Minibinder substitutions against UPF0435 protein BcerKBAB4_0386

The target was UPF0435 protein BcerKBAB4_0386 from Bacillus mycoides.

Target sequence: MDLSVKSEANVEYMVEAIKEKLRMVNAGAMRAASFNEEMYEDLRDIYEHVMKRETFSISEMQAITEELGTLIKK

Starting binder, the initial reference: SREELARRIGELLREFQESGIRDPVRGSRIMLRIARLFRKAFPGVSVEIPPASEPPSISIERRGENVVIRIYVDGEALIVDMPVEVYEMVLQ

This is the structural model for those sequences.
């Protein structure tokens, strides 16, 4: 998987990986189709940060959730 | 532009000092944004976010021709090691 190539499939992969890693119980509305395409690199940056860590504090998890919320298309 | 991104980094550094130290969620959000902007504007600069247990704080240390910025938040530290020239752009 080459995440340097912008694609809908890569967005879907990163969103699902983040949701699983953070065990996001209330993230049902967080779908790849909701993400702003112009923010692809910002999503990738968050994804790489999340994947490098095994544990997160409650504050870190909330901060990541809120940053993902700013990328959602509306 | 690189100059606009550097200006935003400087604004976020000031915001961290003013409010991010006292608010763990805001502090972590600011830290993530700073890291992201450094990577975007200055891809050659070393940007790391290791685990950390220090209390929330920020330090800036000049080491010869480099400057090291350390931002401590709840559970992590952002460590950016940059040439002095990059630091000067951020401070503008």
């Amino acid at each position: 998987m080459d995440l340097s190539v912008k694609s809908e499939a890569n967005v879907e992969y990163m969103v699902e990986a983040i949701k699983e890693k953070l065990r996001m119980v209330n993230a049902g509305a967080m779908r790849a189709a909701s993400f702003n395409e112009e923010m692809y690199e910002d999503l990738r940056d968050i994804y790489e940060h999340v994947m490098k860590r095994e544990t997160f504090s409650i504050s870190e998890m909330q901060a990541i959730t809120e940053e993902l919320g700013t990328l959602i298309k509306k | 532009s690189r100059e606009e991104l550097a200006r935003r980094i400087g604004e976020l550094l000031r915001e961290f000092q003013e409010s991010g130290i006292r608010d763990p969620v805001r502090g972590s959000r600011i830290m993530l944004r700073i890291a992201r902007l450094f990577r975007k504007a200055f891809p050659g600069v070393s940007v790391e976010i290791p685990p950390a247990s220090e209390p929330p704080s920020i330090s800036i240390e000049r080491r010869g021709e480099n400057v090291v910025i350390r931002i401590y938040v709840d559970g992590e530290a952002l460590i950016v090691d940059m040439p002095v020239e990059v630091y000067e752009m951020v401070l503008q």

All structures and outcomes here were computed, and none was checked by experiment.

The first mutant was Arg39Gln, in the binder's second helix, where Arg39 formed a salt bridge with target Asp45. If this substitution were made, binding would probably be severely compromised. No reliable complex emerged. Glutamine is shorter and uncharged, so the lost charge pair was the likely cause.

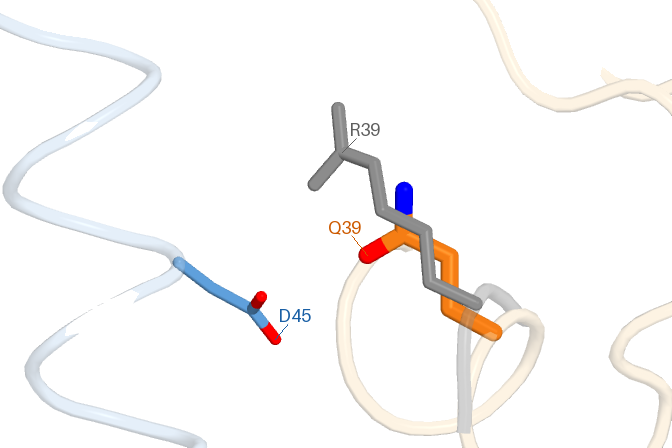
Arg39Gln beside target Asp45, with the old side chain in gray, the new one in orange and target residues in blue. Each close-up shows one of several predicted models, with close polar atoms joined by dashes; the discussion ignores those that don't recur across predictions.

Glu76Gln altered the binder's fourth strand. Glu76 hydrogen-bonded to target His49, formed a salt bridge with Arg53 and lay against the like-charged Glu60. With glutamine there, predicted affinity held about level, and the reference was kept. Gln76 touched and hydrogen-bonded to target Arg53 alone, while binder Pro24 replaced Asp74 against target Ser59. Relief of repulsion may have offset the lost bonds.

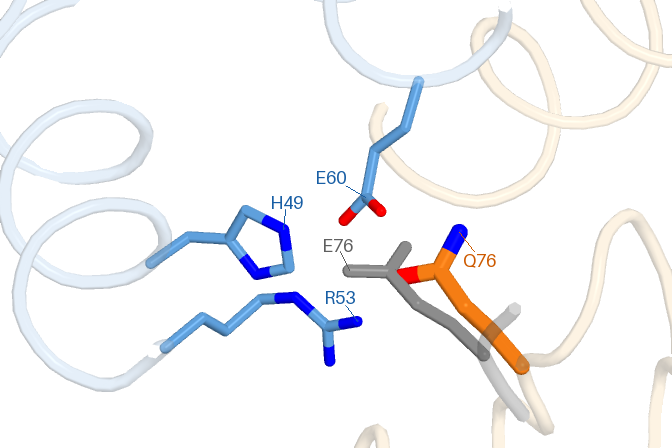
Glu76Gln with target His49, Arg53 and Glu60.

Arg39Leu put a hydrophobic residue in place of the arginine paired with target Asp45. Under this substitution, computed affinity moved sharply downward. The binder found no dependable placement. Leucine and glutamine both lack a positive charge, which suggested that charge was what the position needed.

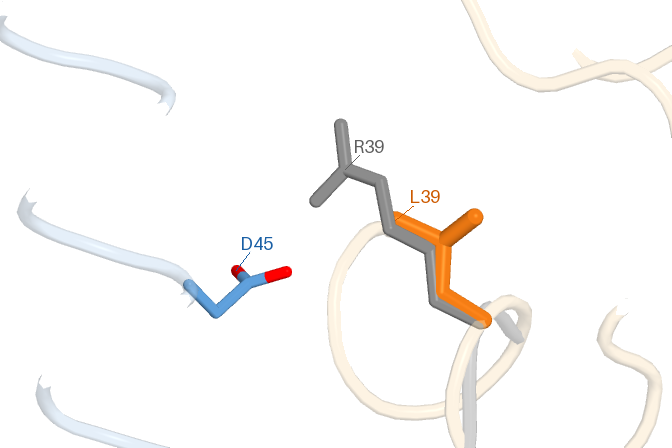
Arg39Leu laid onto the reference pose, with target Asp45.

Next came Pro24Ala/Arg29Ala/Glu76Gln. In the binder's second helix, Pro24 grazed target Ser59, and Arg29 rested on Ala63 while forming salt bridges with Glu66 and Glu67. Binder Glu76 met target His49, Arg53 and Glu60. The change was predicted to hurt binding badly, and left the docking uncertain. Since Glu76Gln alone had been neutral, suspicion fell on the alanines, particularly the loss of Arg29's charge, though neither was isolated.

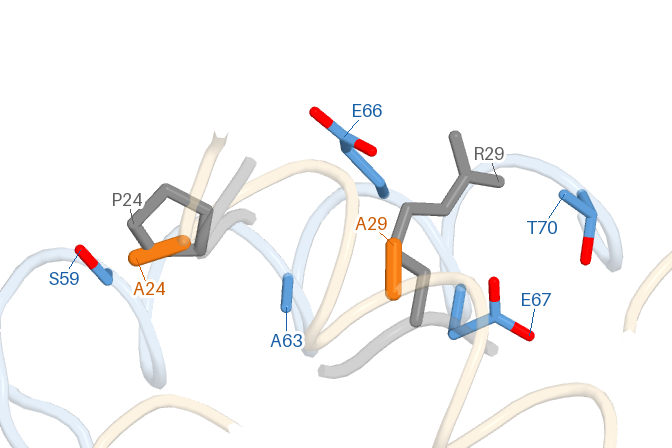
Pro24Ala and Arg29Ala with target Ser59, Ala63, Glu66, Glu67 and Thr70.

Lys40Tyr replaced a helical lysine that formed a salt bridge with target Asp42. If it were introduced, binding would probably be weakened. Tyr40 made no lasting contact with the target, so the ring apparently offered nothing in exchange for the charge pair. The penalty was smaller than at position 39.

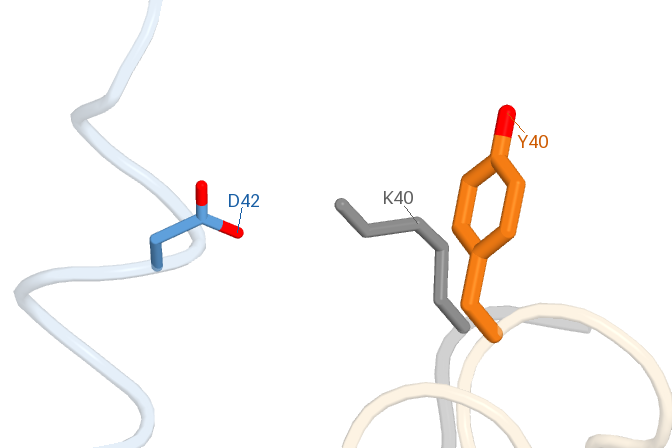
Lys40Tyr with target Asp42.

Arg33Tyr fell on the same helix, where Arg33 lay against target Glu67 and paired with its charge. When tyrosine was put there, predicted affinity fell steeply. No trustworthy arrangement of the two chains resulted. A neutral aromatic ring was presumably a poor partner for this acidic surface.

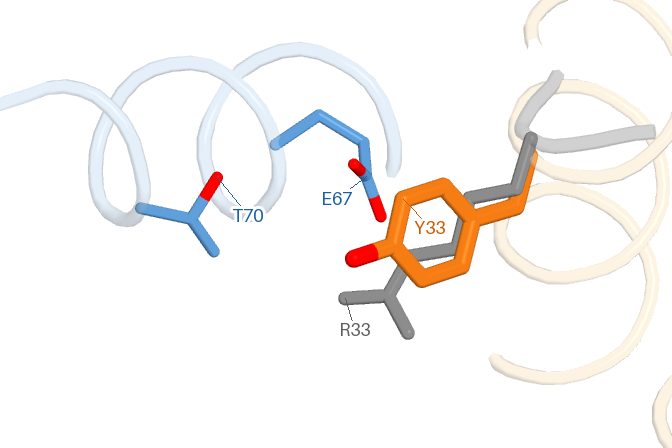
Arg33Tyr with target Glu67 and Thr70.

Gly75Ser added a side chain to a binder loop whose glycine only brushed target Arg53 and Glu60. Under this substitution, computed affinity moved upward, and the mutant became the reference. Ser75 hydrogen-bonded to both residues, with a backbone bond to Glu60 as well. Binder Asp74 shifted from target Ser59 toward Glu60, and binder Pro24 settled on Ser59. A small hydroxyl, able to donate and accept hydrogen bonds, likely suited this spot between opposite charges.

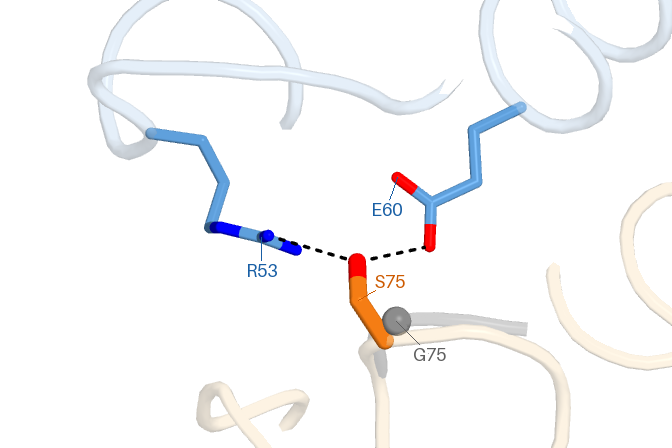
Gly75Ser with target Arg53 and Glu60.

Arg29Ser/Arg33Gln/Asp74Thr followed. The arginines supplied salt bridges to target Glu66 and Glu67, while binder Asp74 hydrogen-bonded to target Ser57 and lay against Glu60. The change was predicted to hurt binding greatly. Ser29 and Gln33 hydrogen-bonded to target Glu67, and Thr74 to Glu60 instead of Ser57. Binder Leu32 gained target Ile64, and binder Val25 lost Ala63. Neutral hydrogen bonds seemed a poor replacement for salt bridges, although the substitutions could not be separated.

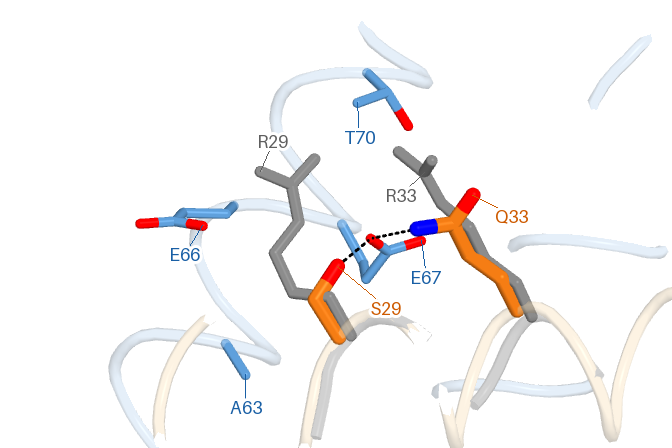
Arg29Ser and Arg33Gln with target Ala63, Glu66, Glu67 and Thr70.

Arg29Leu changed only the arginine spanning target Ala63, Glu66 and Glu67. If it were made, binding would probably be heavily compromised. The model could not place this binder with confidence. Leucine could in principle cover an alanine but cannot pair with glutamates, pointing to Arg29's charge and reach as its main contribution.

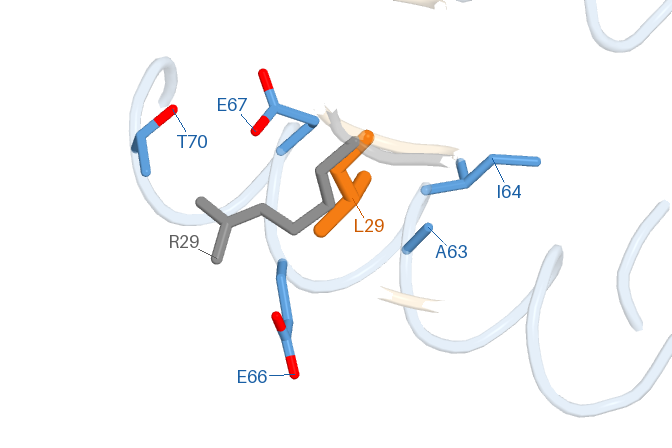
Arg29Leu laid onto the reference pose, with target Ala63, Ile64, Glu66, Glu67 and Thr70.

Glu76Ala shortened the strand residue that contacted target His49, Arg53 and Glu60. When alanine was put into the binder, predicted affinity rose, and this mutant became the reference, retaining Ser75. Ala76 scarcely reached target Arg53 and Glu60. Binder Ser75 lost its Arg53 bond and its backbone bond to Glu60, and binder Asp74 stopped resting on Glu60, so the contacts did not explain the gain. Less repulsion from Glu60 may have helped, but glutamine had also removed the charge without benefit. Small size or the neighboring serine may therefore have mattered.

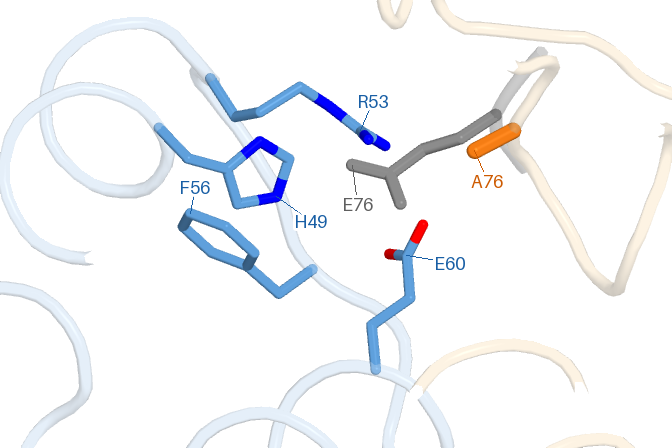
Glu76Ala with target His49, Arg53, Phe56 and Glu60.

Asp74Asn neutralized the loop aspartate that hydrogen-bonded to target Ser57 near the like-charged Glu60. Under this substitution, computed affinity moved downward. Asn74 leaned on Glu60 without bonding to Ser57, though binder Ser75 regained its lost bonds. The Ser57 interaction was apparently worth more than relief of the repulsion.

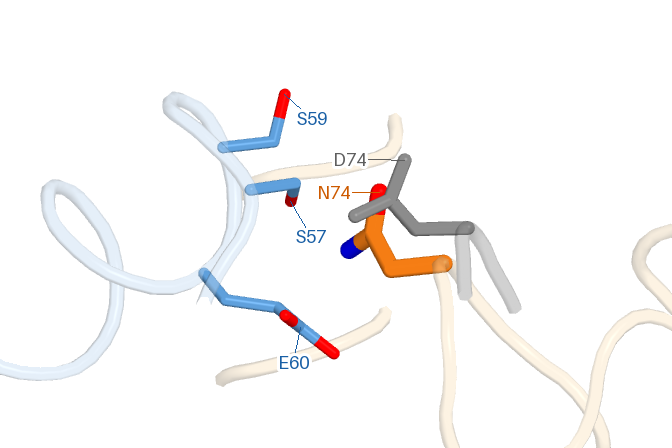
Asp74Asn with target Ser57, Ser59 and Glu60.

In Pro24Ile/Val25Ser/Ser75Glu, the original proline touched target Ser59, the valine nestled against Ser59, Gln62 and Ala63, and the serine hydrogen-bonded to Glu60. The change was predicted to hurt binding severely, and gave no credible complex. Losing valine's nonpolar contact and placing an acid beside target Glu60 were both plausible causes, but none of the substitutions was tested alone.

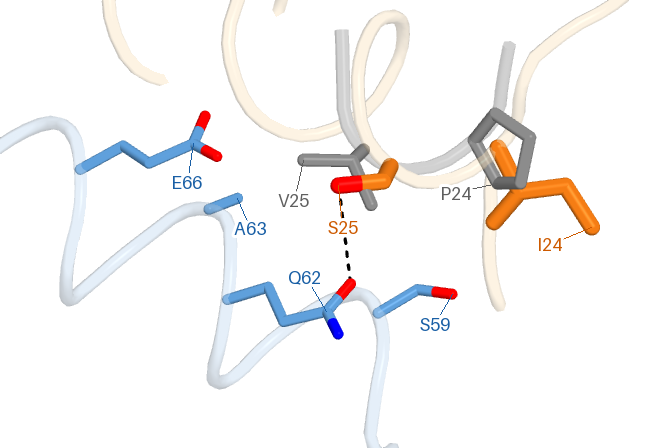
Pro24Ile and Val25Ser with target Ser59, Gln62, Ala63 and Glu66.

Ser28Tyr/Leu32Met/Ile49Val combined helix and loop positions. Binder Ser28 barely reached target Glu60 and Ala63, while binder Leu32 and Ile49 both rested on target His49. If these substitutions were made, binding would probably be improved, and the mutant became the reference. Tyr28 hydrogen-bonded to target His49 and covered it along with Glu60, Ala63 and Ile64. Met32 reached target Ile46, His49, Ile64 and Glu67, whereas Val49 only skimmed His49 and Arg53. The binder's Asp74 and Ser75 also recovered contacts. Fuller burial of the target's hydrophobic patch was the likely reason, though the credit belonged to the set.

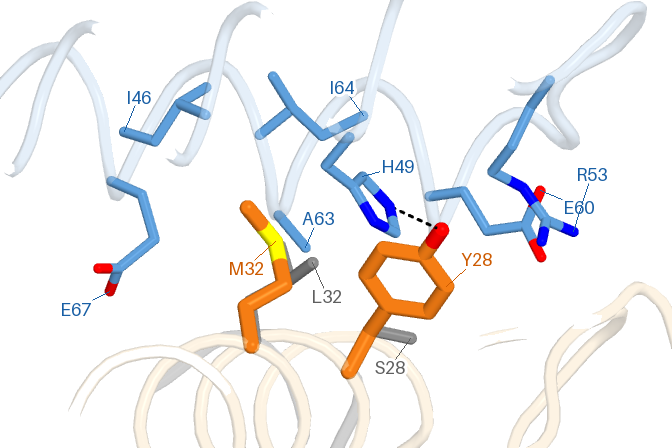
Ser28Tyr and Leu32Met with target Ile46, His49, Arg53, Glu60, Ala63, Ile64 and Glu67.

Asp74Asn was then made in this new reference, where the aspartate bonded to target Ser57 and lay against Glu60. When asparagine was put in, predicted affinity fell. Asn74 held no stable contact, binder Pro24 left target Ser59, and binder Ser75 lost its Arg53 bond and its backbone bond to Glu60. The same result in both backgrounds suggested that aspartate helped anchor the loop through Ser57.

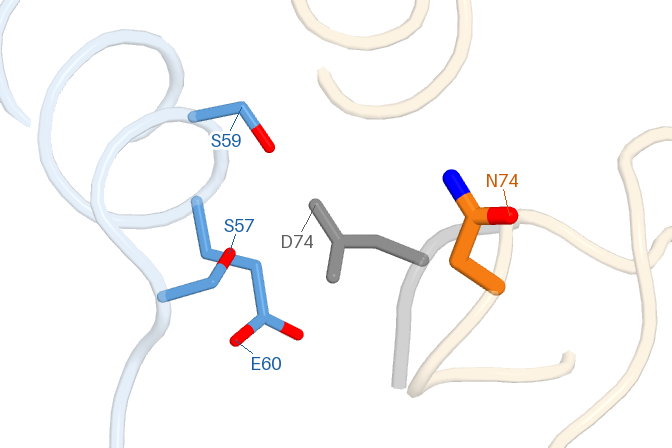
Asp74Asn in the Tyr28-containing binder, with target Ser57, Ser59 and Glu60.

Arg29Asn/Arg36His/Val49Asp replaced the arginine paired with target Glu66 and Glu67, another that touched Asp45 and formed salt bridges with Asp42 and Glu67, and the valine near His49 and Arg53. Under these substitutions, computed affinity moved far downward. No convincing binding mode remained. Removing positive charges and adding a negative one probably suited the acidic surface poorly, but the individual effects were unresolved.

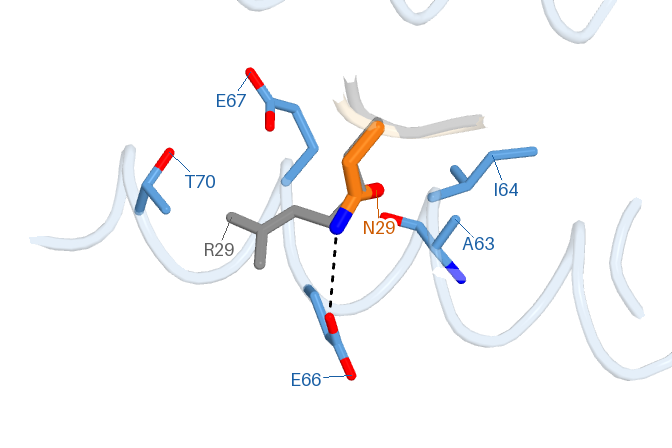
Arg29Asn with target Ala63, Ile64, Glu66, Glu67 and Thr70.

Arg29Tyr/Met32His/Pro50Glu altered the arginine facing target Glu66 and Glu67, the methionine over Ile46, His49 and Ile64, and a loop proline that grazed Arg53. The change was predicted to hurt binding greatly, with no well-defined complex. Losing Arg29 could have been enough, as Arg29Leu suggested, and a polar histidine on the hydrophobic patch may have added to the cost.

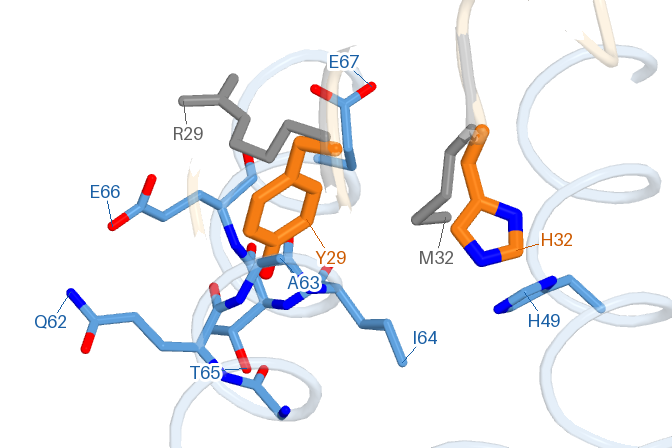
Arg29Tyr and Met32His laid onto the reference pose, with target His49 and the stretch from Met61 to Glu67.

The best design carried Ser28Tyr/Leu32Met/Ile49Val/Gly75Ser/Glu76Ala. It was predicted to bind far better than the starting binder, with a confidently modelled interface.

Final sequence: SREELARRIGELLREFQESGIRDPVRGYRIMMRIARLFRKAFPGVSVEVPPASEPPSISIERRGENVVIRIYVDSAALIVDMPVEVYEMVLQ

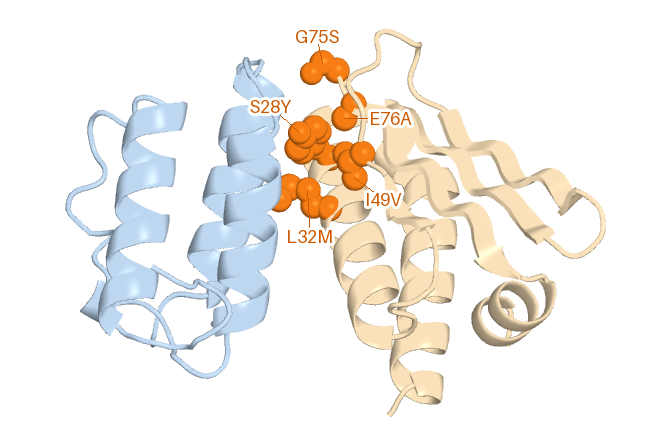
The final complex, with the target in pale blue, the binder in pale orange and side chains that differ from the start as orange spheres.

The predictions favored a binder helix presenting long, positive side chains to the target's Asp42, Asp45, Glu66 and Glu67. Single substitutions supported Arg29, Arg33 and Arg39 most strongly, and Lys40 to a lesser degree. Arg36 belonged to the same network but was never changed alone. Beside these charges, the models preferred large, mostly nonpolar residues over the target's Ile46, His49, Ala63 and Ile64, supplied by Tyr28 and Met32 in a set that included Val49. Binder Pro24 and Val25 covered the edge around target Ser59.

Near the target's Arg53, Ser57 and Glu60, the predictions favored short side chains: Asp74 to bond with Ser57, Ser75 to bridge Arg53 and Glu60, and alanine at position 76. They argued against trading the helix's positive charges for neutral residues, whether polar, aliphatic or aromatic, and against neutralizing Asp74 merely because it sat near another acid.